Mutations in a minibinder against a bacterial glutamyl-tRNA amidotransferase

Target sequence: MTLKEQIIADMTAAMKAKDASRTSTLRMVKAAIMNREKESGTPIDDEDVLKLLRSQVKQRRDSVEQYQKANRQDLAEKETTEIAVIESYLPQAASAEEIEQAVVEAIAETGATSMKDMGAVMKASMAKLAGKNAEGRFVSETVKKKLS

Starting binder sequence: SEEEENRALDREMERIKRRLERAIRAARGDPRRVRRIVRRLFREIGRALARLPEQFRQLFKAQLRDVLREFMANEDGEELLEELREMVRELRR

Predicted structure:
């Protein structure tokens, strides 16, 4: 079952369960998937769905920041609930230990000794963390720490 | 006060929701009407945004994007969806 098919099935189940918040969130995700397929003219694959979900989360996190700055916790909480639903379809977040191990292995593999090797280490690290949700910022901070 | 400003922004957002709902109903099944009515509403929103102080502008844009995404999720008409997508795209900046 593709990720797209899973999301649509879960939306249908949420509708039957009368879970309005979950239904609304998944309906918005489905609409975004359909829009992406229309723009490309081809069916979306799981990797493109994951990219779309990450973008949907980022947009909502930006909104949470704006709502929190305005002391609108009611709006921020609504967005946070939607984020939790969407994040449940993303790979599990890489732990600090997993990131550190990947970086150590990438340094050894590339033979890196200095910050001039940063690009090579990042590429190798992200490849080793494929299948996990690893933020590039945390990985890059770990690389800088190991190469400084 | 901050509470009074928030209530005013919420009231304005509700007004926009109602106008968008009416525009959708009025335009359903007619692509030229969809484009005309929705683009007029979009221009009015843009002018209102230009009059807001920057901090309220960003809050209002965030709310409006959320509202538009919900409408798009419940809409089947391709011509209307295209106009709403364009509006969301412009609100990202």
């Amino acid at each position: 079952m593709t990720l797209k098919e899973q999301i649509i099935a879960d939306m249908t189940a949420a509708m039957k369960a009368k879970d309005a918040s979950r239904t609304s969130t998944l309906r918005m995700v489905k609409a975004a998937i359909m829009n992406r397929e229309k723009e490309s003219g081809t069916p979306i694959d799981d990797e493109d769905v994951l990219k779309l979900l990450r973008s949907q989360v980022k947009q909502r996190r930006d909104s949470v920041e704006q709502y929190q700055k305005a002391n609108r916790q009611d709006l921020a909480e609504k967005e946070t609930t939607e984020i939790a639903v969407i994040e449940s379809y993303l790979p599990q977040a890489a732990s600090a230990e997993e990131i550190e191990q990947a970086v150590v292995e990438a340094i050894a593999e590339t033979g890196a000794t200095s910050m001039k090797d940063m690009g090579a280490v990042m590429k190798a690290s992200m490849a080793k963390l494929a299948g996990k949700n690893a933020e590039g910022r945390f990985v890059s901070e770990t690389v800088k720490k190991k190469l400084s | 006060s901050e509470e009074e400003e928030n209530r005013a922004l919420d009231r304005e957002m509700e007004r926009i929701k109602r106008r968008l709902e009416r525009a959708i109903r009025a335009a359903r099944g007619d692509p030229r009407r969809v484009r005309r009515i929705v683009r007029r509403l979009f221009r009015e929103i843009g002018r209102a945004l230009a009059r807001l102080p920057e901090q309220f502008r960003q809050l209002f844009k965030a709310q409006l994007r959320d509202v538009l995404r919900e409408f798009m999720a419940n809409e089947d008409g391709e011509e209307l969806l295209e106009e709403l997508r364009e509006m969301v795209r412009e609100l990202r900046r």

The site was largely helical. Binder helix 3 ran from target Y67, A70 and L75 past a charged patch (R60, K78, E79, E82) to R27 and M28. Helix 1 met the target loop at N71 and R72, and helix 4 reached N35, K38 and Q59. All structures and binding effects described here were computed, and none of these binders was made or assayed. Mutations always refer to the binder.

1. The mutant carrying E2L and R32E scored above the starting design and became the running best. In helix 1, E2 had hydrogen-bonded to target N71, whereas L2 packed on target A70, a small nonpolar surface suited to leucine. Binder N6 gained a hydrogen bond to the A70 backbone, and binder Q58 and A62 gained packing on target Q66 and S63. Position 32 made no steady contact either way, so E2L was the likelier cause, although it was not tested alone.

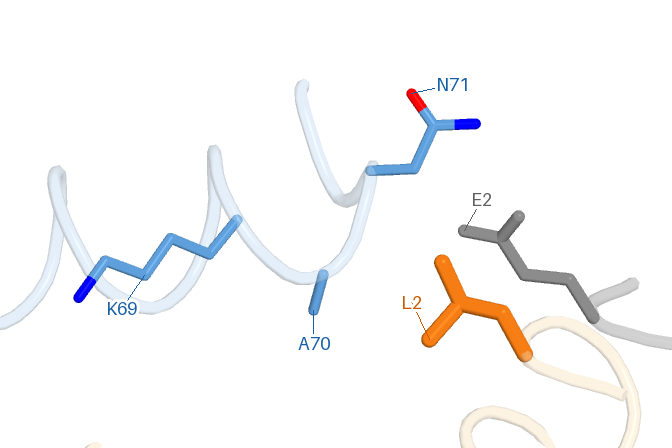
E2L near target K69, A70 and N71, with the old side chain in gray, the new one in orange and target residues in blue. Each close-up shows one of several predicted models, with close polar atoms joined by dashes; only those that persist from model to model count as bonds in the text.

2. With A62R, E70V, N74A and R92L, predicted binding was much weaker, and the running best was kept. In helix 3, R62 hydrogen-bonded to target S63, but the backbone hydrogen bonds linking binder positions 62 and 63 with target Y67 disappeared, possibly because arginine crowded a close fit. V70 could not keep the salt bridge from E70 to target K78. Positions 74 and 92 lost only marginal contacts.

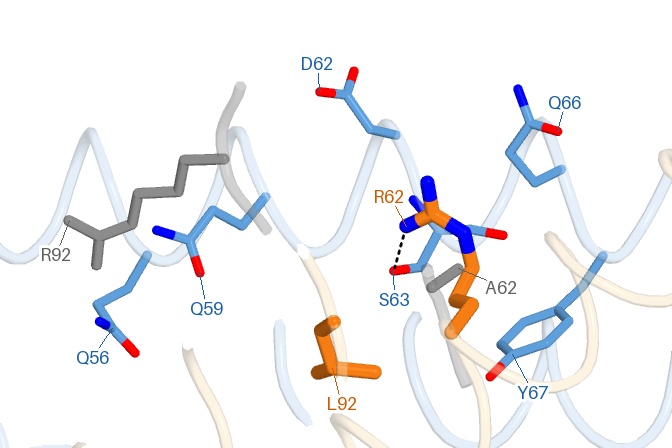
A62R and R92L with target Q56, Q59, D62, S63, Q66 and Y67.

3. Together, E5M, Q58K and E78D were predicted to be beneficial, and all were carried into the new running best. The contacts did not explain the gain. Position 5, in helix 1, had no steady target contact, and K58 packed on target Q66 as glutamine had. In helix 4, the shorter D78 kept the salt bridge to target K38 but no longer packed against it.

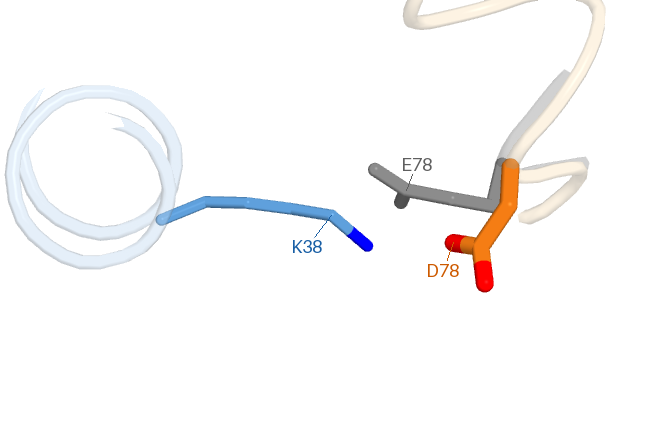
E78D beside target K38.

4. The combination of L2I, A27G and E90M was predicted to be neutral and was not retained. I2 packed on target A70 as leucine had, suggesting that either aliphatic shape suited this spot. Binder positions 27 and 90 made no steady contact, and new packing of binder R85 on target K38 brought no evident benefit.

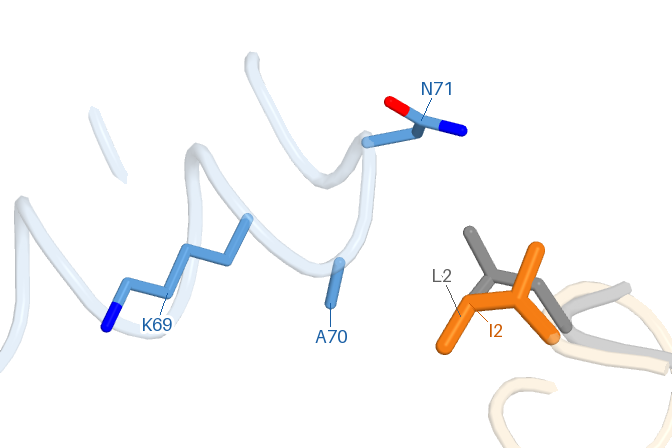
L2I with target K69, A70 and N71.

5. The reversions K58Q and D78E left predicted binding about the same, and the running best stood. Either residue at 58 packed on target Q66, and either acid at 78 paired with target K38. Because this mutant still carried M5, the result pointed to E5M as the source of the gain in mutant 3, perhaps through an effect within the binder itself.

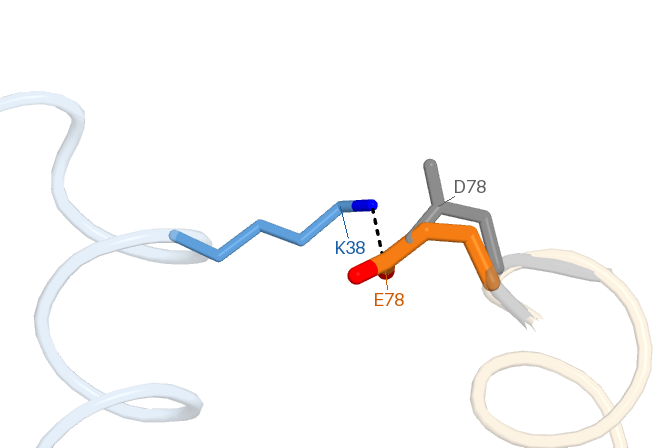
D78E beside target K38.

6. L2V, D10E, L59K and A73M made the binder far less likely to bind, by the model, and were discarded. No reliable pose emerged, so only the former contacts could be assessed. Binder L2 had packed on target A70, D10 had paired with R72, L59 had covered Y67 and A70, and A73 had rested on R27 and M28. A charge at 59 or extra bulk at 73 could each have disrupted this packing.

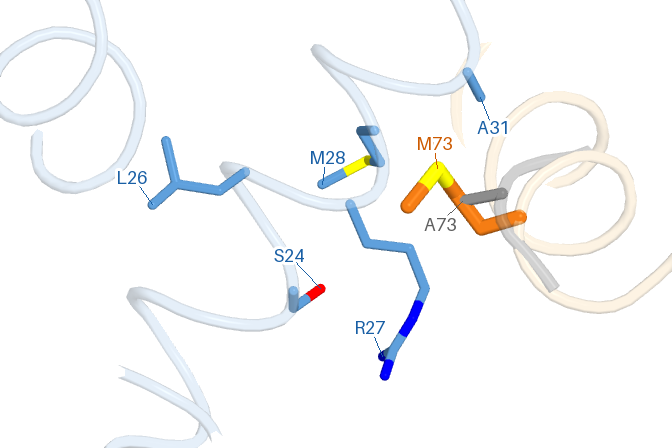
A73M overlaid on the earlier design's pose, with target S24, L26, R27, M28 and A31.

7. The mutant with D10N, D66E and N74T scored below the running best and was dropped. Neutral N10 reduced the salt bridge with target R72 to a hydrogen bond. In helix 3, E66 reached target K78 to form a salt bridge, but lay near both E79 and E82, whereas D66 had been close to E79 alone. T74 lost a faint contact with target R27. Poorer charge matching at 10 and 66 was a plausible cause.

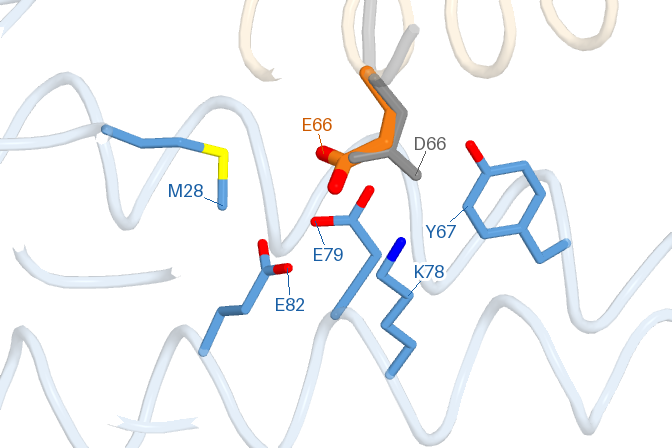
D66E among target M28, Y67, K78, E79 and E82.

8. The modelled interaction became much weaker with L59N, R69Y and R85H, and none was kept. Polar N59 only grazed target Y67 and A70, where leucine had packed. Y69 stayed on target M28 but gave up arginine's packing on R60 and its salt bridge to E79. H85 preserved the contacts with target N35, which made the two helix 3 mutations the likelier culprits. A new hydrogen bond from binder R65 to target S63 did not compensate.

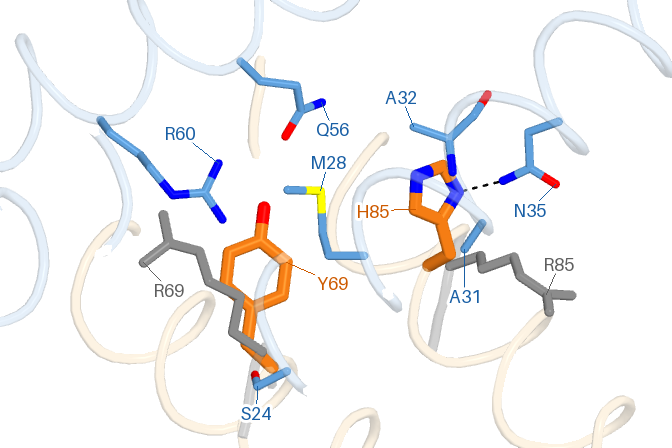
R69Y and R85H with target S24, M28, A31, A32, N35, Q56 and R60, the old binder being overlaid on the new pose.

9. N6H, Q63Y, M72Q and R85Q were jointly predicted to be strongly deleterious and were set aside. Y63 kept the contacts with target Y67 and L75, but the pose shifted. Q72 formed hydrogen bonds at target S24 and R27, and Q85 left N35 for M28. In helix 1, H6 lost the hydrogen bond to the target A70 backbone and the packing on R72, while binder L2 came off A70. The new contacts apparently did not make up for the displaced ones.

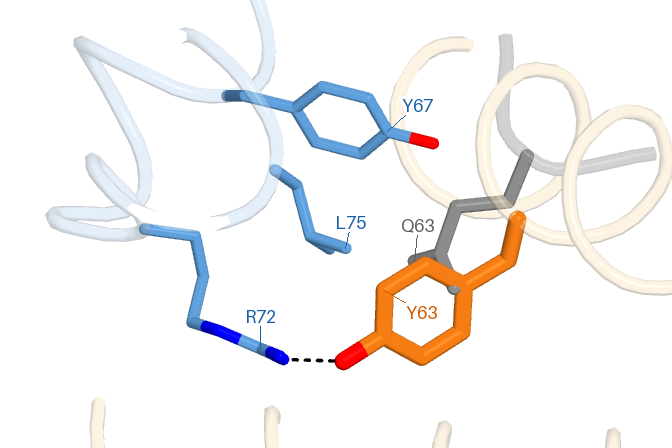
Q63Y with target Y67, R72 and L75.

10. With D10W, L59W and R65H, the binder scored far below the running best, which remained in place. The model could not dock it with confidence. Tryptophan at 10 removed the charge that had paired with target R72, and at 59 it may have been too large for the space against Y67 and A70. Binder R65 had only brushed target Q59 and S63.

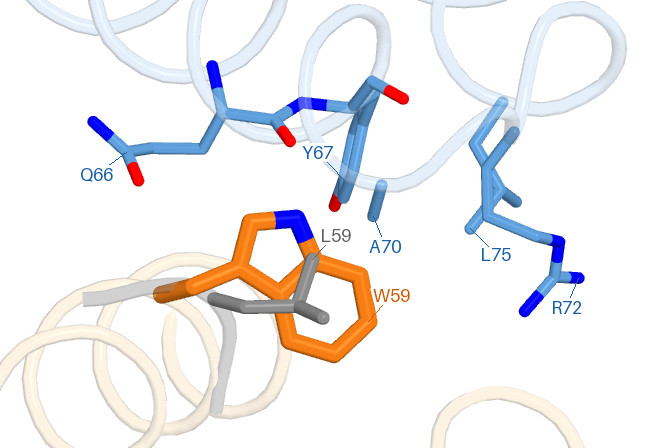
L59W overlaid on the earlier design's pose, with target Q66, Y67, A70, R72 and L75.

11. Predicted binding was much weaker for K58Y, A73L and R85L, which were not adopted. Y58 still packed on target Q66, but the binder moved. L73 packed on target A20, T23 and S24 instead of R27 and M28, suggesting that the original spot had little room for leucine, and L85 lost the hydrogen bond to target N35. Binder R65 gained polar contacts with target S63 and E79, while the salt bridges from binder D78 and R89 to target K38 and E39 broke.

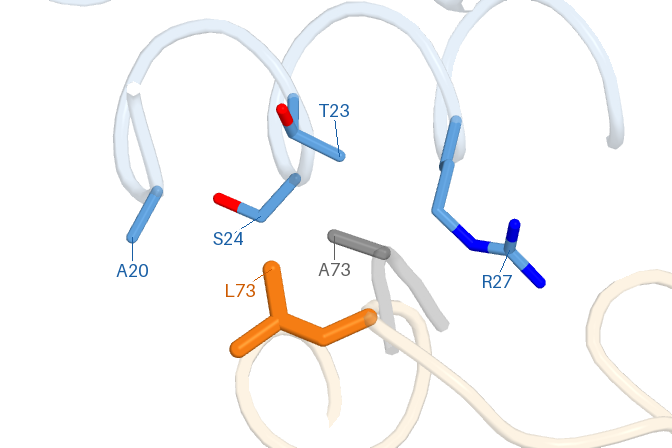
A73L with target A20, T23, S24 and R27, the old binder being overlaid on the new pose.

12. The mutant combining L2N, D10E, A62Q and D66E was far less likely to bind, by the model, and was rejected. Its pose was too uncertain to assign contacts. It put a polar residue where L2 had packed on target A70, enlarged the alanine that had fitted against S63 and Y67, and lengthened the acids near R72 and E79. Each mutation was a plausible contributor, but none was isolated.

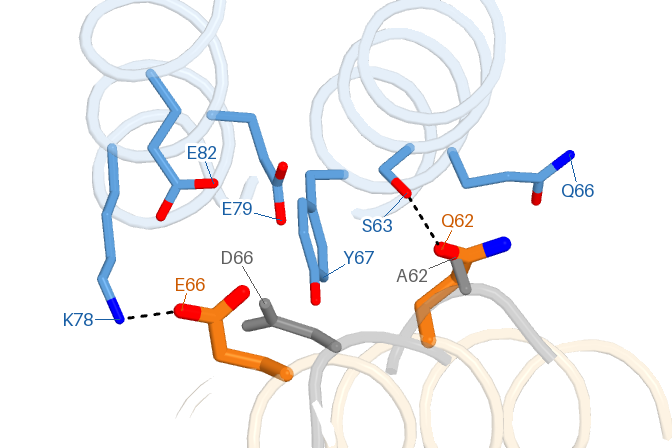
A62Q and D66E with target S63, Q66, Y67, K78, E79 and E82.

13. L59I and R69A weakened the modelled interaction, so the running best was unchanged. The β-branched I59 kept target A70 but lost Y67, and nearby binder A62 lost its packing on target S63. A69 was too short to reach target R60 or E79 and scarcely met M28. As in mutant 8, both positions changed together, so their effects could not be separated.

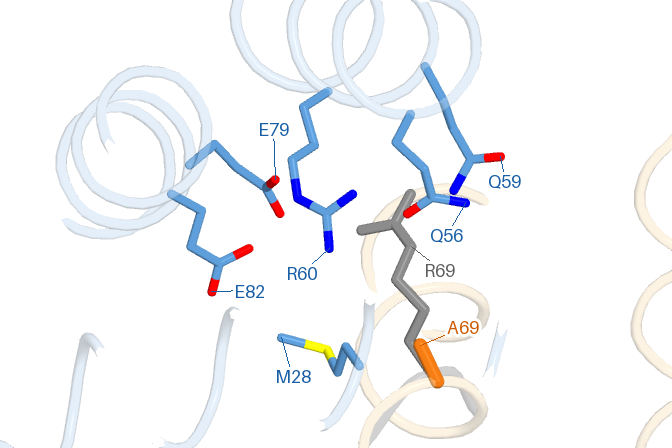
R69A with target M28, Q56, Q59, R60, E79 and E82.

14. For N6H, Q63N and M72Q, the predicted effect was strongly deleterious, and they were not carried forward. No dependable pose was found. The shorter N63 may have failed to reproduce glutamine's packing on target Y67 and L75. However, N6H and M72Q had also appeared in mutant 9 and could have contributed to both results, the former by removing a hydrogen bond to the target A70 backbone.

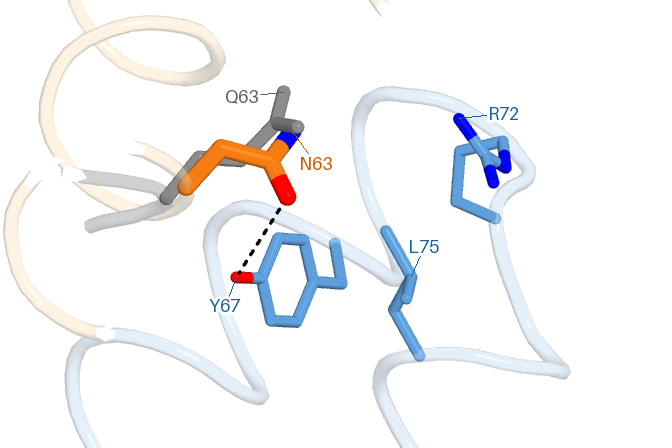
Q63N with target Y67, R72 and L75.

15. With K58Q, D66A, N74A and D76P, predicted binding was stronger, and this mutant became the running best. A66 only lightly touched target Y67 and E79, but it removed a negative charge from beside E79. Relief of that repulsion was a reasonable explanation, consistent with the poor results of the D66E mutants. Q58 still packed on target Q66, and A74 and P76 made no steady contact. Proline might have stiffened the binder loop at 76, so D66A could not be credited alone.

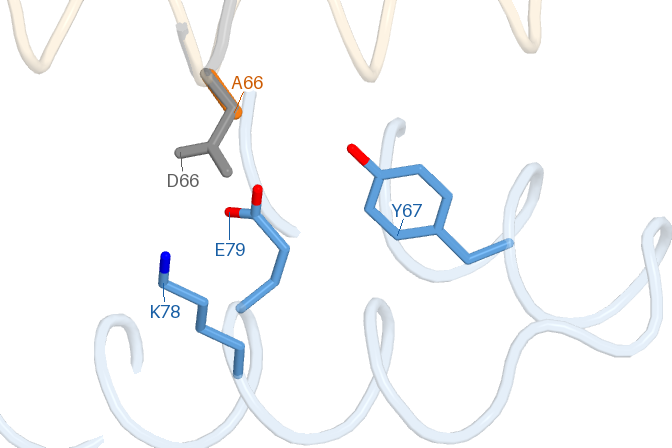
D66A with target Y67, K78 and E79.

Mutant 15 was the best design overall, scoring far above the start with a confidently predicted interface. It differed from the start by E2L, E5M, R32E, D66A, N74A, D76P and E78D.

Final binder sequence: SLEEMNRALDREMERIKRRLERAIRAARGDPERVRRIVRRLFREIGRALARLPEQFRQLFKAQLRAVLREFMAAEPGDELLEELREMVRELRR

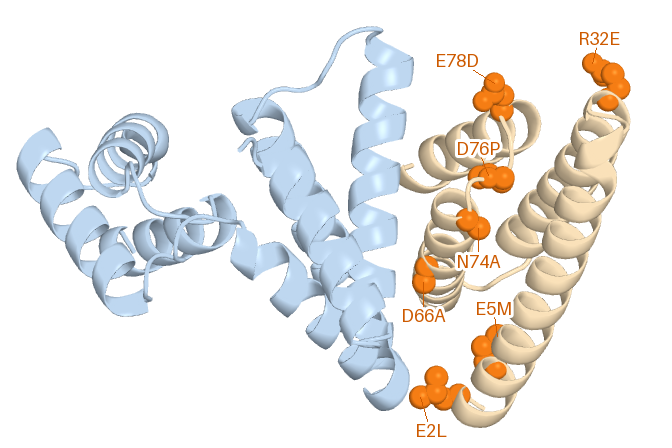
The final complex, with the target in pale blue, the binder in pale orange and side chains that differ from the start as orange spheres.

Although most mutations were assessed in groups, the predictions favored close packing around target Y67, A70 and L75. This came from leucine or isoleucine at binder position 2, leucine at 59, alanine at 62 and glutamine at 63, with N6 hydrogen-bonding to the A70 backbone. Alanine also suited position 73, against target R27 and M28.

Around this packing, the predictions favored complementary charges: binder D10 for target R72, R69 for E79 and E82, E70 for K78, and either acid at 78 for K38. In the final model, binder R85 packed on target N35 and, along with R89, paired with E39. Position 66, beside target E79, appeared best left small and uncharged. The changes to avoid, by these predictions, were added bulk at 62 or 73, replacement of L59, an acid at 66, and mutations that traded established salt bridges for new contacts in a shifted pose.